# Mutating a minibinder against a DUF4314 protein

The target was a DUF4314 domain-containing protein from Planctomycetota: MKTFYVATLARYVLVDAADETEAASLGRDALHALYADLRAKHGRDIPIEMRTVRLATNAEINLLQFHQRMLREDAVLQLKAGDRIRLVRMADDPDPVPVGQRGTVVDIHPHDGWTQVDVDWDSGRSLMLSIPPDEIEIETGEAMEGQQ

The starting design was a 77-residue minibinder: VVILDWSDILKSAAKFLIRNGRNGLARRLLDELEAGEEPDPEFMEKLQELMIEAMKEMKEIYRERREERRERRRERR

Structure prediction before any mutation:
Amino acid sequence: MKTFYVATLARYVLVDAADETEAASLGRDALHALYADLRAKHGRDIPIEMRTVRLATNAEINLLQFHQRMLREDAVLQLKAGDRIRLVRMADDPDPVPVGQRGTVVDIHPHDGWTQVDVDWDSGRSLMLSIPPDEIEIETGEAMEGQQ
Amino acid sequence: VVILDWSDILKSAAKFLIRNGRNGLARRLLDELEAGEEPDPEFMEKLQELMIEAMKEMKEIYRERREERRERRRERR
């Protein structure tokens, strides 16, 4: 699999595909979905005119990864007390909570450029999260115990 | 893997820079959005260069904030 850059004039997607033919097909579908906002705003169909199909550069892949990281960090602002979470990564800590440990959010404290999340870990620890760089998964509303 | 249009990337970067006190660079990013120009290859090239500059600053911000985050990390009590 290779990463391809597939673009109209104004917008682009990155797609994983075996070759350019597959990339063009997957990219057209992704670009069509990407223009849904303009279709809604203007109330008309926006046809997709693909201008470019090529391998993505390392810079383009890095920008996507950075953008995705920003989206994950912004999602943390939706946490609330009582939410169930699971630790995915805790960097730069001499005695971290083990990866995979589950806990309950106690409180959320925004700071300049990072968010502190106070957690009651199921192990009994209370080590806080620093996001970034820590990463978590929010456990959805499915109850592990008590499910019918 | 999908990137939305370049405006989404600019908005995300500007938001991060504002939250970290880099208002001058954030204004430059937002000025490109407000220009309202129809994209062409030359504009897209300029935009990509500005995004690379912003990315470098964001990486520096992460580096500067690392010690602050480590010093504040503690167990409650």

The site on the target included a strand running from Y12 to D16, a helical face bearing L63, L64, F66, H67 and M70, and a region of loops and strands where M90, M128 and P133 lay among acidic residues. The binder had a short N-terminal strand, three helices and an arginine-rich tail.

All structures here were modeled, so read every effect on binding as a prediction, not a measurement. In each round, a script mutated the best design so far, called the parent sequence. Residues belong to the binder unless identified as the target's.

## The tail, the strand and the third helix

Round 1 made E75R in the tail, and the variant was predicted to perform on par with the parent sequence. Neither design could be placed reliably on the target, so there were no contacts by which to judge the charge reversal.

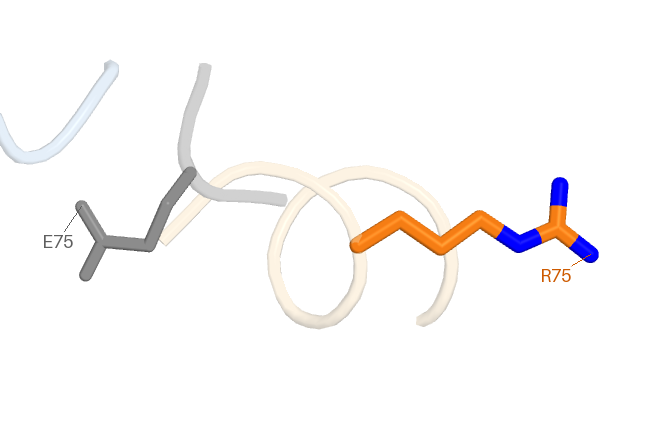
E75R, with the old binder overlaid on the new pose; close-ups show old side chains in gray, new ones in orange and target residues in blue, though none was near enough here. In every panel, a dashed line is a polar contact in that particular model; only those that persist from model to model count as bonds in the text.

Following L4E in the strand and Q48H in the third helix, the round 2 variant was expected to bind about as well as the parent sequence. Its position on the target remained uncertain, and neither mutation was kept.

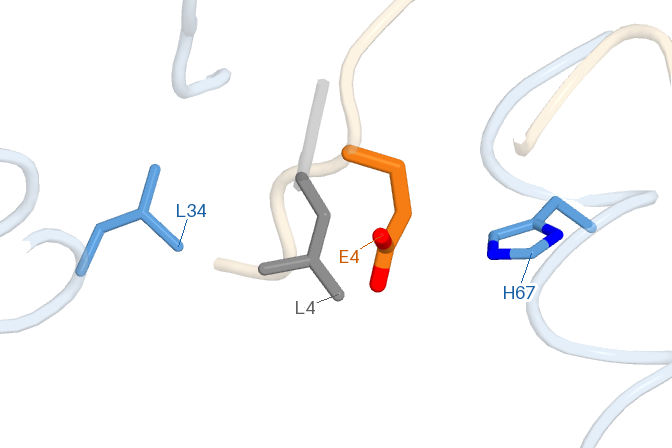
L4E, with target residues L34 and H67.

Round 3 paired R72V, at the end of the third helix, with E75I, and the pair was computed to be roughly affinity-neutral. Trading these charges for branched hydrophobic side chains still gave no settled binding mode, and the starting design stayed.

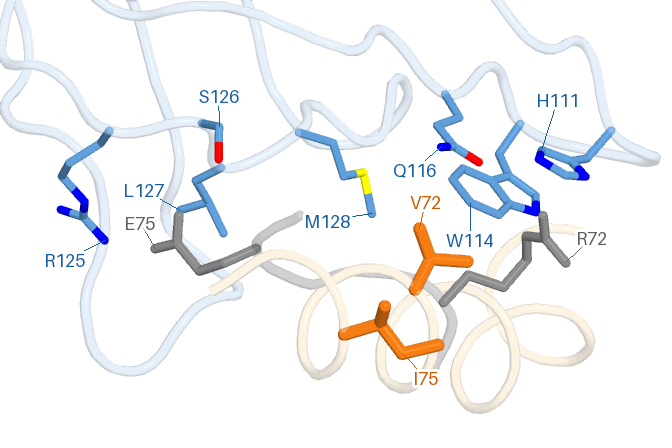
R72V and E75I, with target residues including W114, R125, L127 and M128.

In round 4, D5S in the strand, together with M44N and Y62R in the third helix, improved predicted binding. The binder now had a credible position. S5 rested against target L34, N44 hydrogen-bonded to target Y5, and R62 formed a salt bridge with target E73 while touching target P132. Arginine supplied a positive charge that tyrosine lacked, a plausible match for that glutamate, but the gain could not be assigned to any one mutation. All three entered the parent sequence.

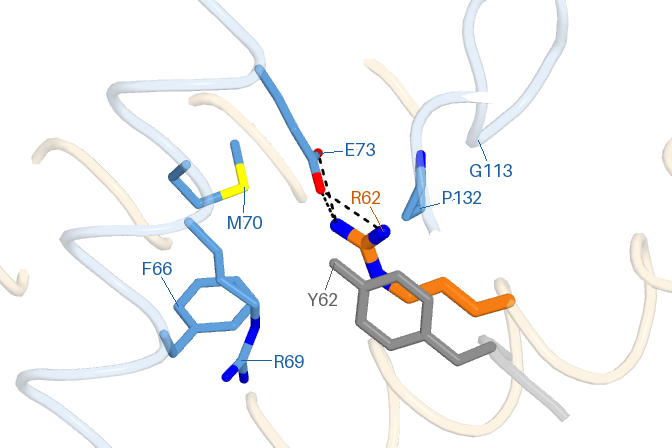
Y62R, with target residues including F66, E73 and P132.

## The chain ends and the helical faces

With V1R and R77A at the two termini, round 5 retained about the predicted affinity of the parent sequence. V1 had only grazed target D16 and L26, whereas R1 lay against both, reached target M1 and formed a salt bridge with target E22. A77 gave up a marginal contact with target S126, and R65 gained a salt bridge with target D112. Exposed ion pairs often barely repay the cost of displacing water, which may explain the lack of benefit. Neither mutation was kept.

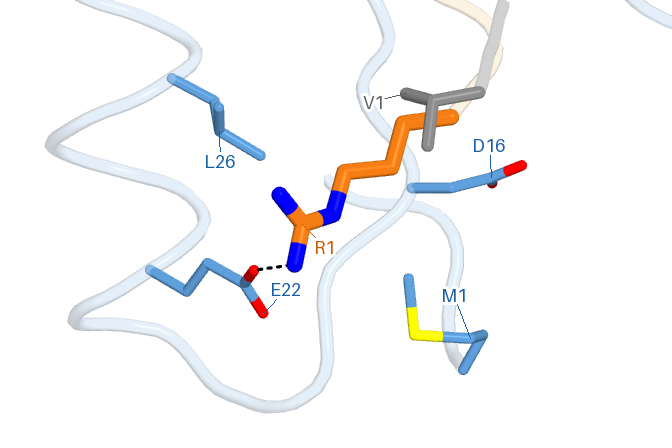
V1R, with target residues M1, D16, E22 and L26.

Round 6 combined S12W in the first helix with Q48H, and the modeled variant performed on par with the parent sequence. S12 had hydrogen-bonded to target H67 and touched target M70. The larger tryptophan spread across target H67, M70 and D74, hydrogen-bonding to the aspartate, while K15 lost its salt bridge to that same residue. H48 stayed against target E60 without glutamine's hydrogen bond. Gains and losses may have canceled, and the pair was set aside.

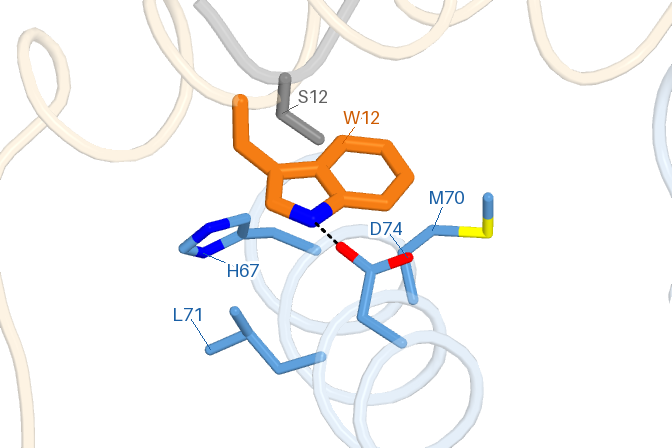
S12W, with target residues H67, M70, L71 and D74.

Round 7 introduced P39K in the loop before the third helix and R65E within that helix, after which binding was expected to be weaker than for the parent sequence. P39 had only brushed target A10, while R65 had hydrogen-bonded to the backbone of target D112. The variant could no longer be positioned reliably. A glutamate near that aspartate might have been repelled, or removing proline might have loosened the loop. Both mutations were dropped.

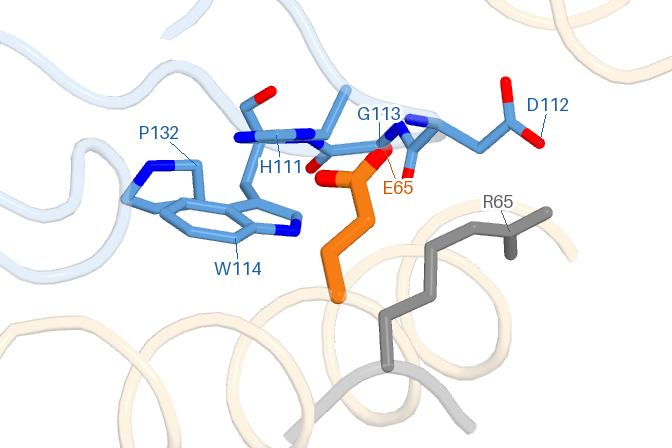
R65E, overlaid on the earlier design's pose, with target residues including D112, W114 and P132.

In round 8, W6Y and F16V in the first helix were together predicted to be about affinity-neutral. Y6 preserved tryptophan's contact with target Y12 and added target L63. The short V16 no longer reached target M70, but A13 now did, and M51 met target F66. The interface appeared to compensate for the smaller side chains, and the parent sequence was unchanged.

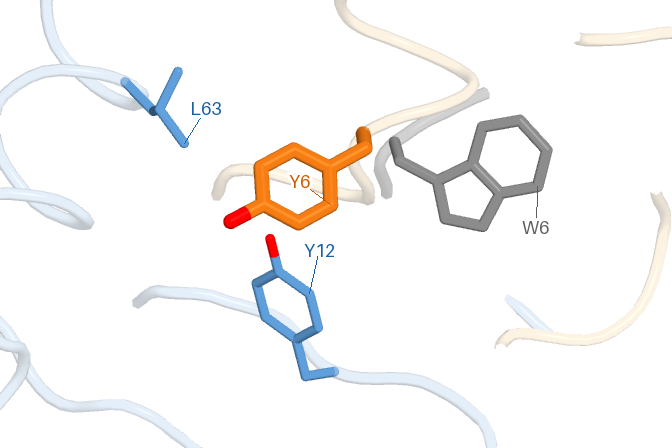
W6Y, with the old binder overlaid on the new pose beside target Y12 and L63.

Round 9 made V1S and, late in the third helix, R69A, which together improved predicted binding. S1 had no stable partner in place of valine's faint contacts. Binder R69 had lain against target W114, S130 and P133 and hydrogen-bonded to the backbone of target P132; alanine kept only target P133. Nearby, R65 gained contact with target P132 and R72 with target M128, although R65 and R73 lost hydrogen bonds. These contacts did not readily explain the gain. Alanine's preference for helices, or less crowding among arginines, may have helped. Both mutations were carried forward.

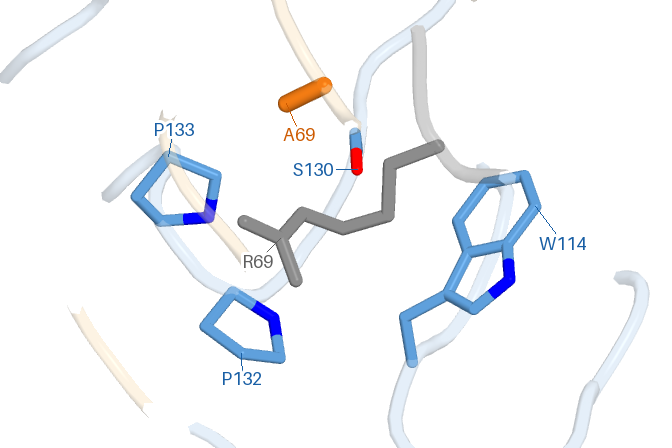
R69A, with target residues W114, S130, P132 and P133.

With M58W and R66S in the third helix, round 10 showed diminished predicted affinity relative to the parent sequence. W58 kept methionine's contact with target F66 and added target R69, while position 66 shifted from target P133 to target D92. Between them, R62 gained a hydrogen bond to the backbone of target P133, but left target F66 and approached the positive target R89. The bulky indole may have nudged it toward that repulsion, though losing R66 could also have mattered. Neither mutation was kept.

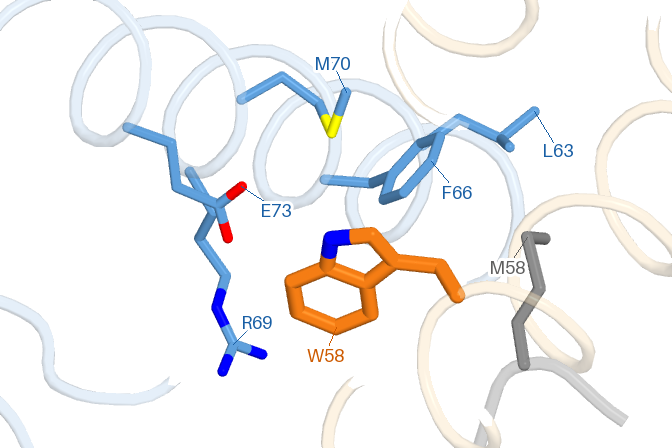
M58W, with target residues including F66, R69 and M70.

## The strand edge and the target's loops

Round 11 tested W6S alone, at the start of the first helix, and the variant was predicted to perform better than the parent sequence. W6 had contacted target Y5, Y12, E60 and L63, with a hydrogen bond to target Y5. Serine gave up most of that surface but made a backbone-to-backbone hydrogen bond with target Y12. L4 likewise paired with the backbone of target L14, and I3 settled against target V15. Removing the large ring probably let the binder's strand lie along the target's, which would also explain why the still bulky tyrosine of round 8 brought no evident gain. W6S joined the parent sequence.

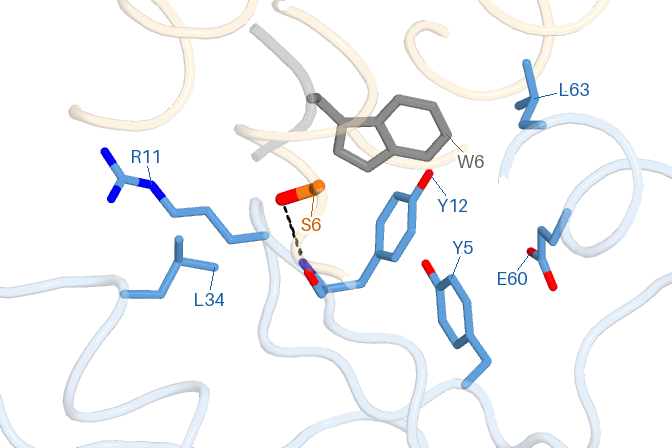
W6S, with target residues including Y5, Y12, E60 and L63.

Following R72H in round 12, the target was expected to be bound about as well as by the parent sequence. Histidine preserved arginine's contacts with target W114 and M128 and its hydrogen bond to target S130. A full positive charge therefore seemed unnecessary here, but R72 stayed.

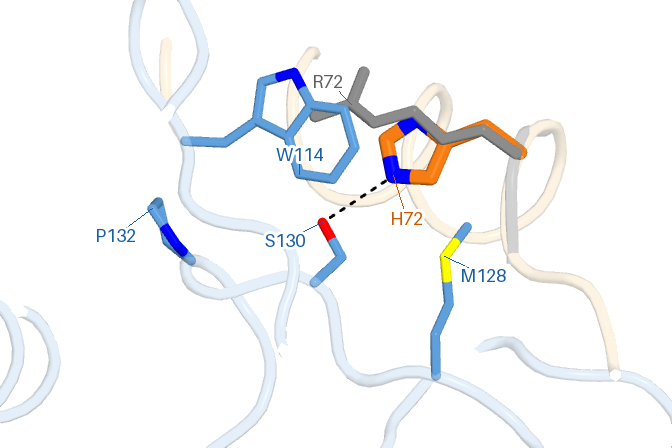
R72H, with target residues W114, M128, S130 and P132.

Round 13 placed Q48L and M55K in the third helix, a pair computed to be affinity-reducing. L48 touched target A59 but could not replace glutamine's hydrogen bond to target E60. M55 had nestled against target A59, N62 and L63, whereas K55 lay against target F66. The same hydrogen bond had disappeared in round 6 without a net penalty, so suspicion fell more on the lysine, although this round could not separate the two. Both were discarded.

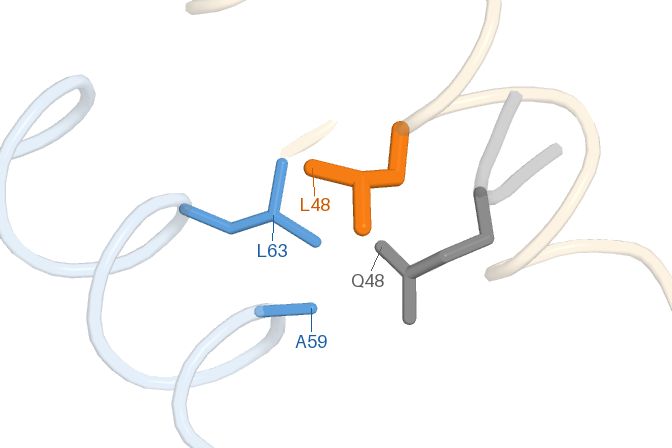
Q48L, with the old binder overlaid on the new pose beside target A59 and L63.

In round 14, R73Y in the tail weakened predicted binding. R73 had done two jobs, lying against target M90, L127 and M128 while forming salt bridges with target D93 and D134. Tyrosine merely skimmed target M128. Neighboring R74 picked up target D93 and L127, but A69, R70 and R76 all lost contacts. This patch seemed to suit a long, flexible side chain with a positive tip, and R73 was retained.

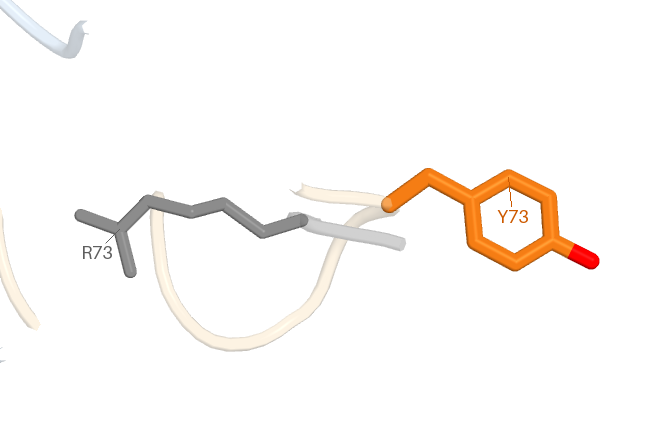
R73Y, with the old binder overlaid on the new pose and no target residue near enough to draw.

Round 15 combined D8R in the first helix, F43D in the third and R73L in the tail, and predicted affinity fell far below that of the parent sequence. D8 had scarcely reached target H67, F43 had rested on target A10, and R73 had held its salt bridges. The variant had no dependable placement. Leucine could not supply the charge at position 73, consistent with round 14, but an aspartate in place of the hydrophobic F43, or the charge reversal at position 8, may have added to the loss. None was kept.

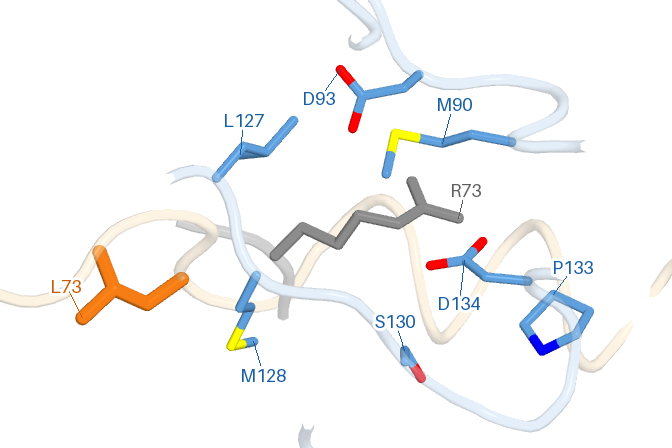
R73L, overlaid on the earlier design's pose, with target residues including M90, D93, M128 and D134.

## Along the target helix from N58 to H67

Round 16 made L4D in the strand and K59L in the third helix, and the variant was predicted to perform far better than the parent sequence. L4 had leaned on target L64 and H67. D4 kept the backbone pairing with target L14 and formed a hydrogen bond to target H67, while I9 gained hydrophobic contacts with target L14 and L64. K59 had hardly met target N62, whereas L59 sat against target F66. Each mutation had plausible chemistry, with a hydrogen-bond acceptor facing histidine and a nonpolar side chain facing phenylalanine, but their shares of the gain were unknown. Both were carried forward.

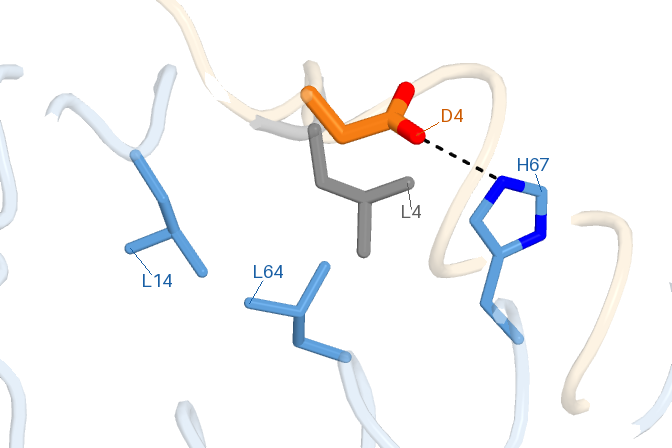
L4D, with target residues L14, L64 and H67.

Following M55K alone in round 17, binding was expected to be far weaker than for the parent sequence. Methionine had fitted against target N58, A59 and N62, while lysine made only glancing contact with target N62. New contacts elsewhere, including a salt bridge from R19 to target E73, did not compensate. The charged amine probably favored water over this closely packed surface, supporting the suspicion from round 13. M55 stayed.

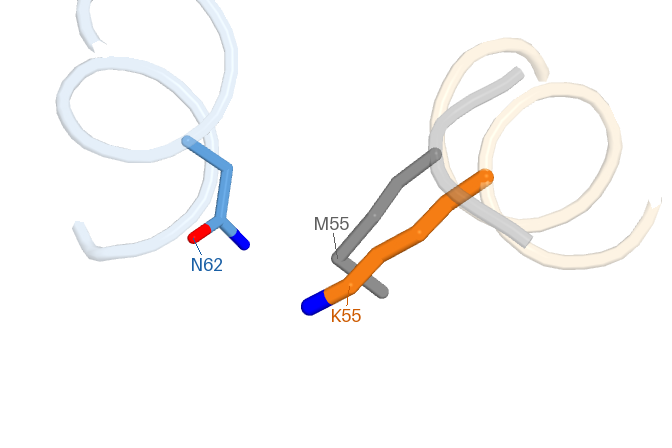
M55K, with the old binder overlaid on the new pose beside target N62.

## The whole interface

The best design overall came from round 16: SVIDSSSDILKSAAKFLIRNGRNGLARRLLDELEAGEEPDPEFNEKLQELMIEAMKEMLEIRRERREEARERRRERR

It carried V1S, L4D, D5S, W6S, M44N, K59L, Y62R and R69A. Its interface was modeled with confidence, and its predicted binding was far better than that of the starting design.

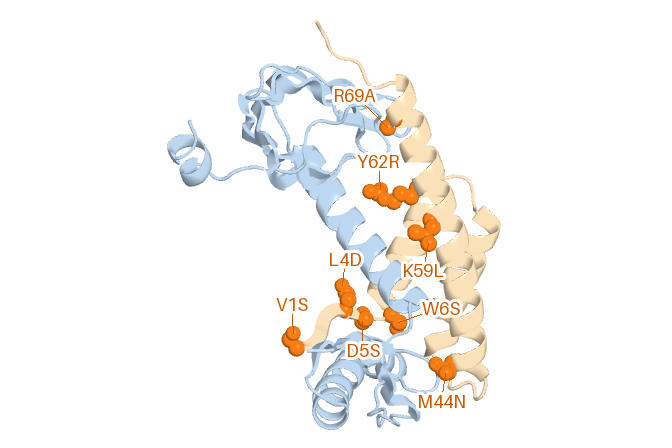
The final complex, with the target in pale blue, the binder in pale orange and side chains that differ from the start as orange spheres.

At the N-terminus, the predictions favored backbone pairing with target Y12, L14 and D16, helped by a small residue at position 6. In the best design, D4 offered a hydrogen bond to target H67 while the hydrophobic I9 covered target L14 and L64.

Along the third helix, they favored uncharged, hydrophobic side chains against the target's helix, most clearly M55, with M51, M58 and L59 extending that surface. N44 provided a polar partner for target Y5, R62 paired with target E73 and E135, and the small A69 fitted against target P133. Of the retained mutations, however, only W6S was tested alone.

In the tail, the predictions favored arginine at position 73, able to span target M90 and M128 and reach target D93 and D134. They argued against lysine at 55 and tyrosine at 73. On the less direct evidence of combined mutations, they also discouraged leucine at 73, acidic residues at 43 or 65, and tryptophan at 58 alongside the loss of R66.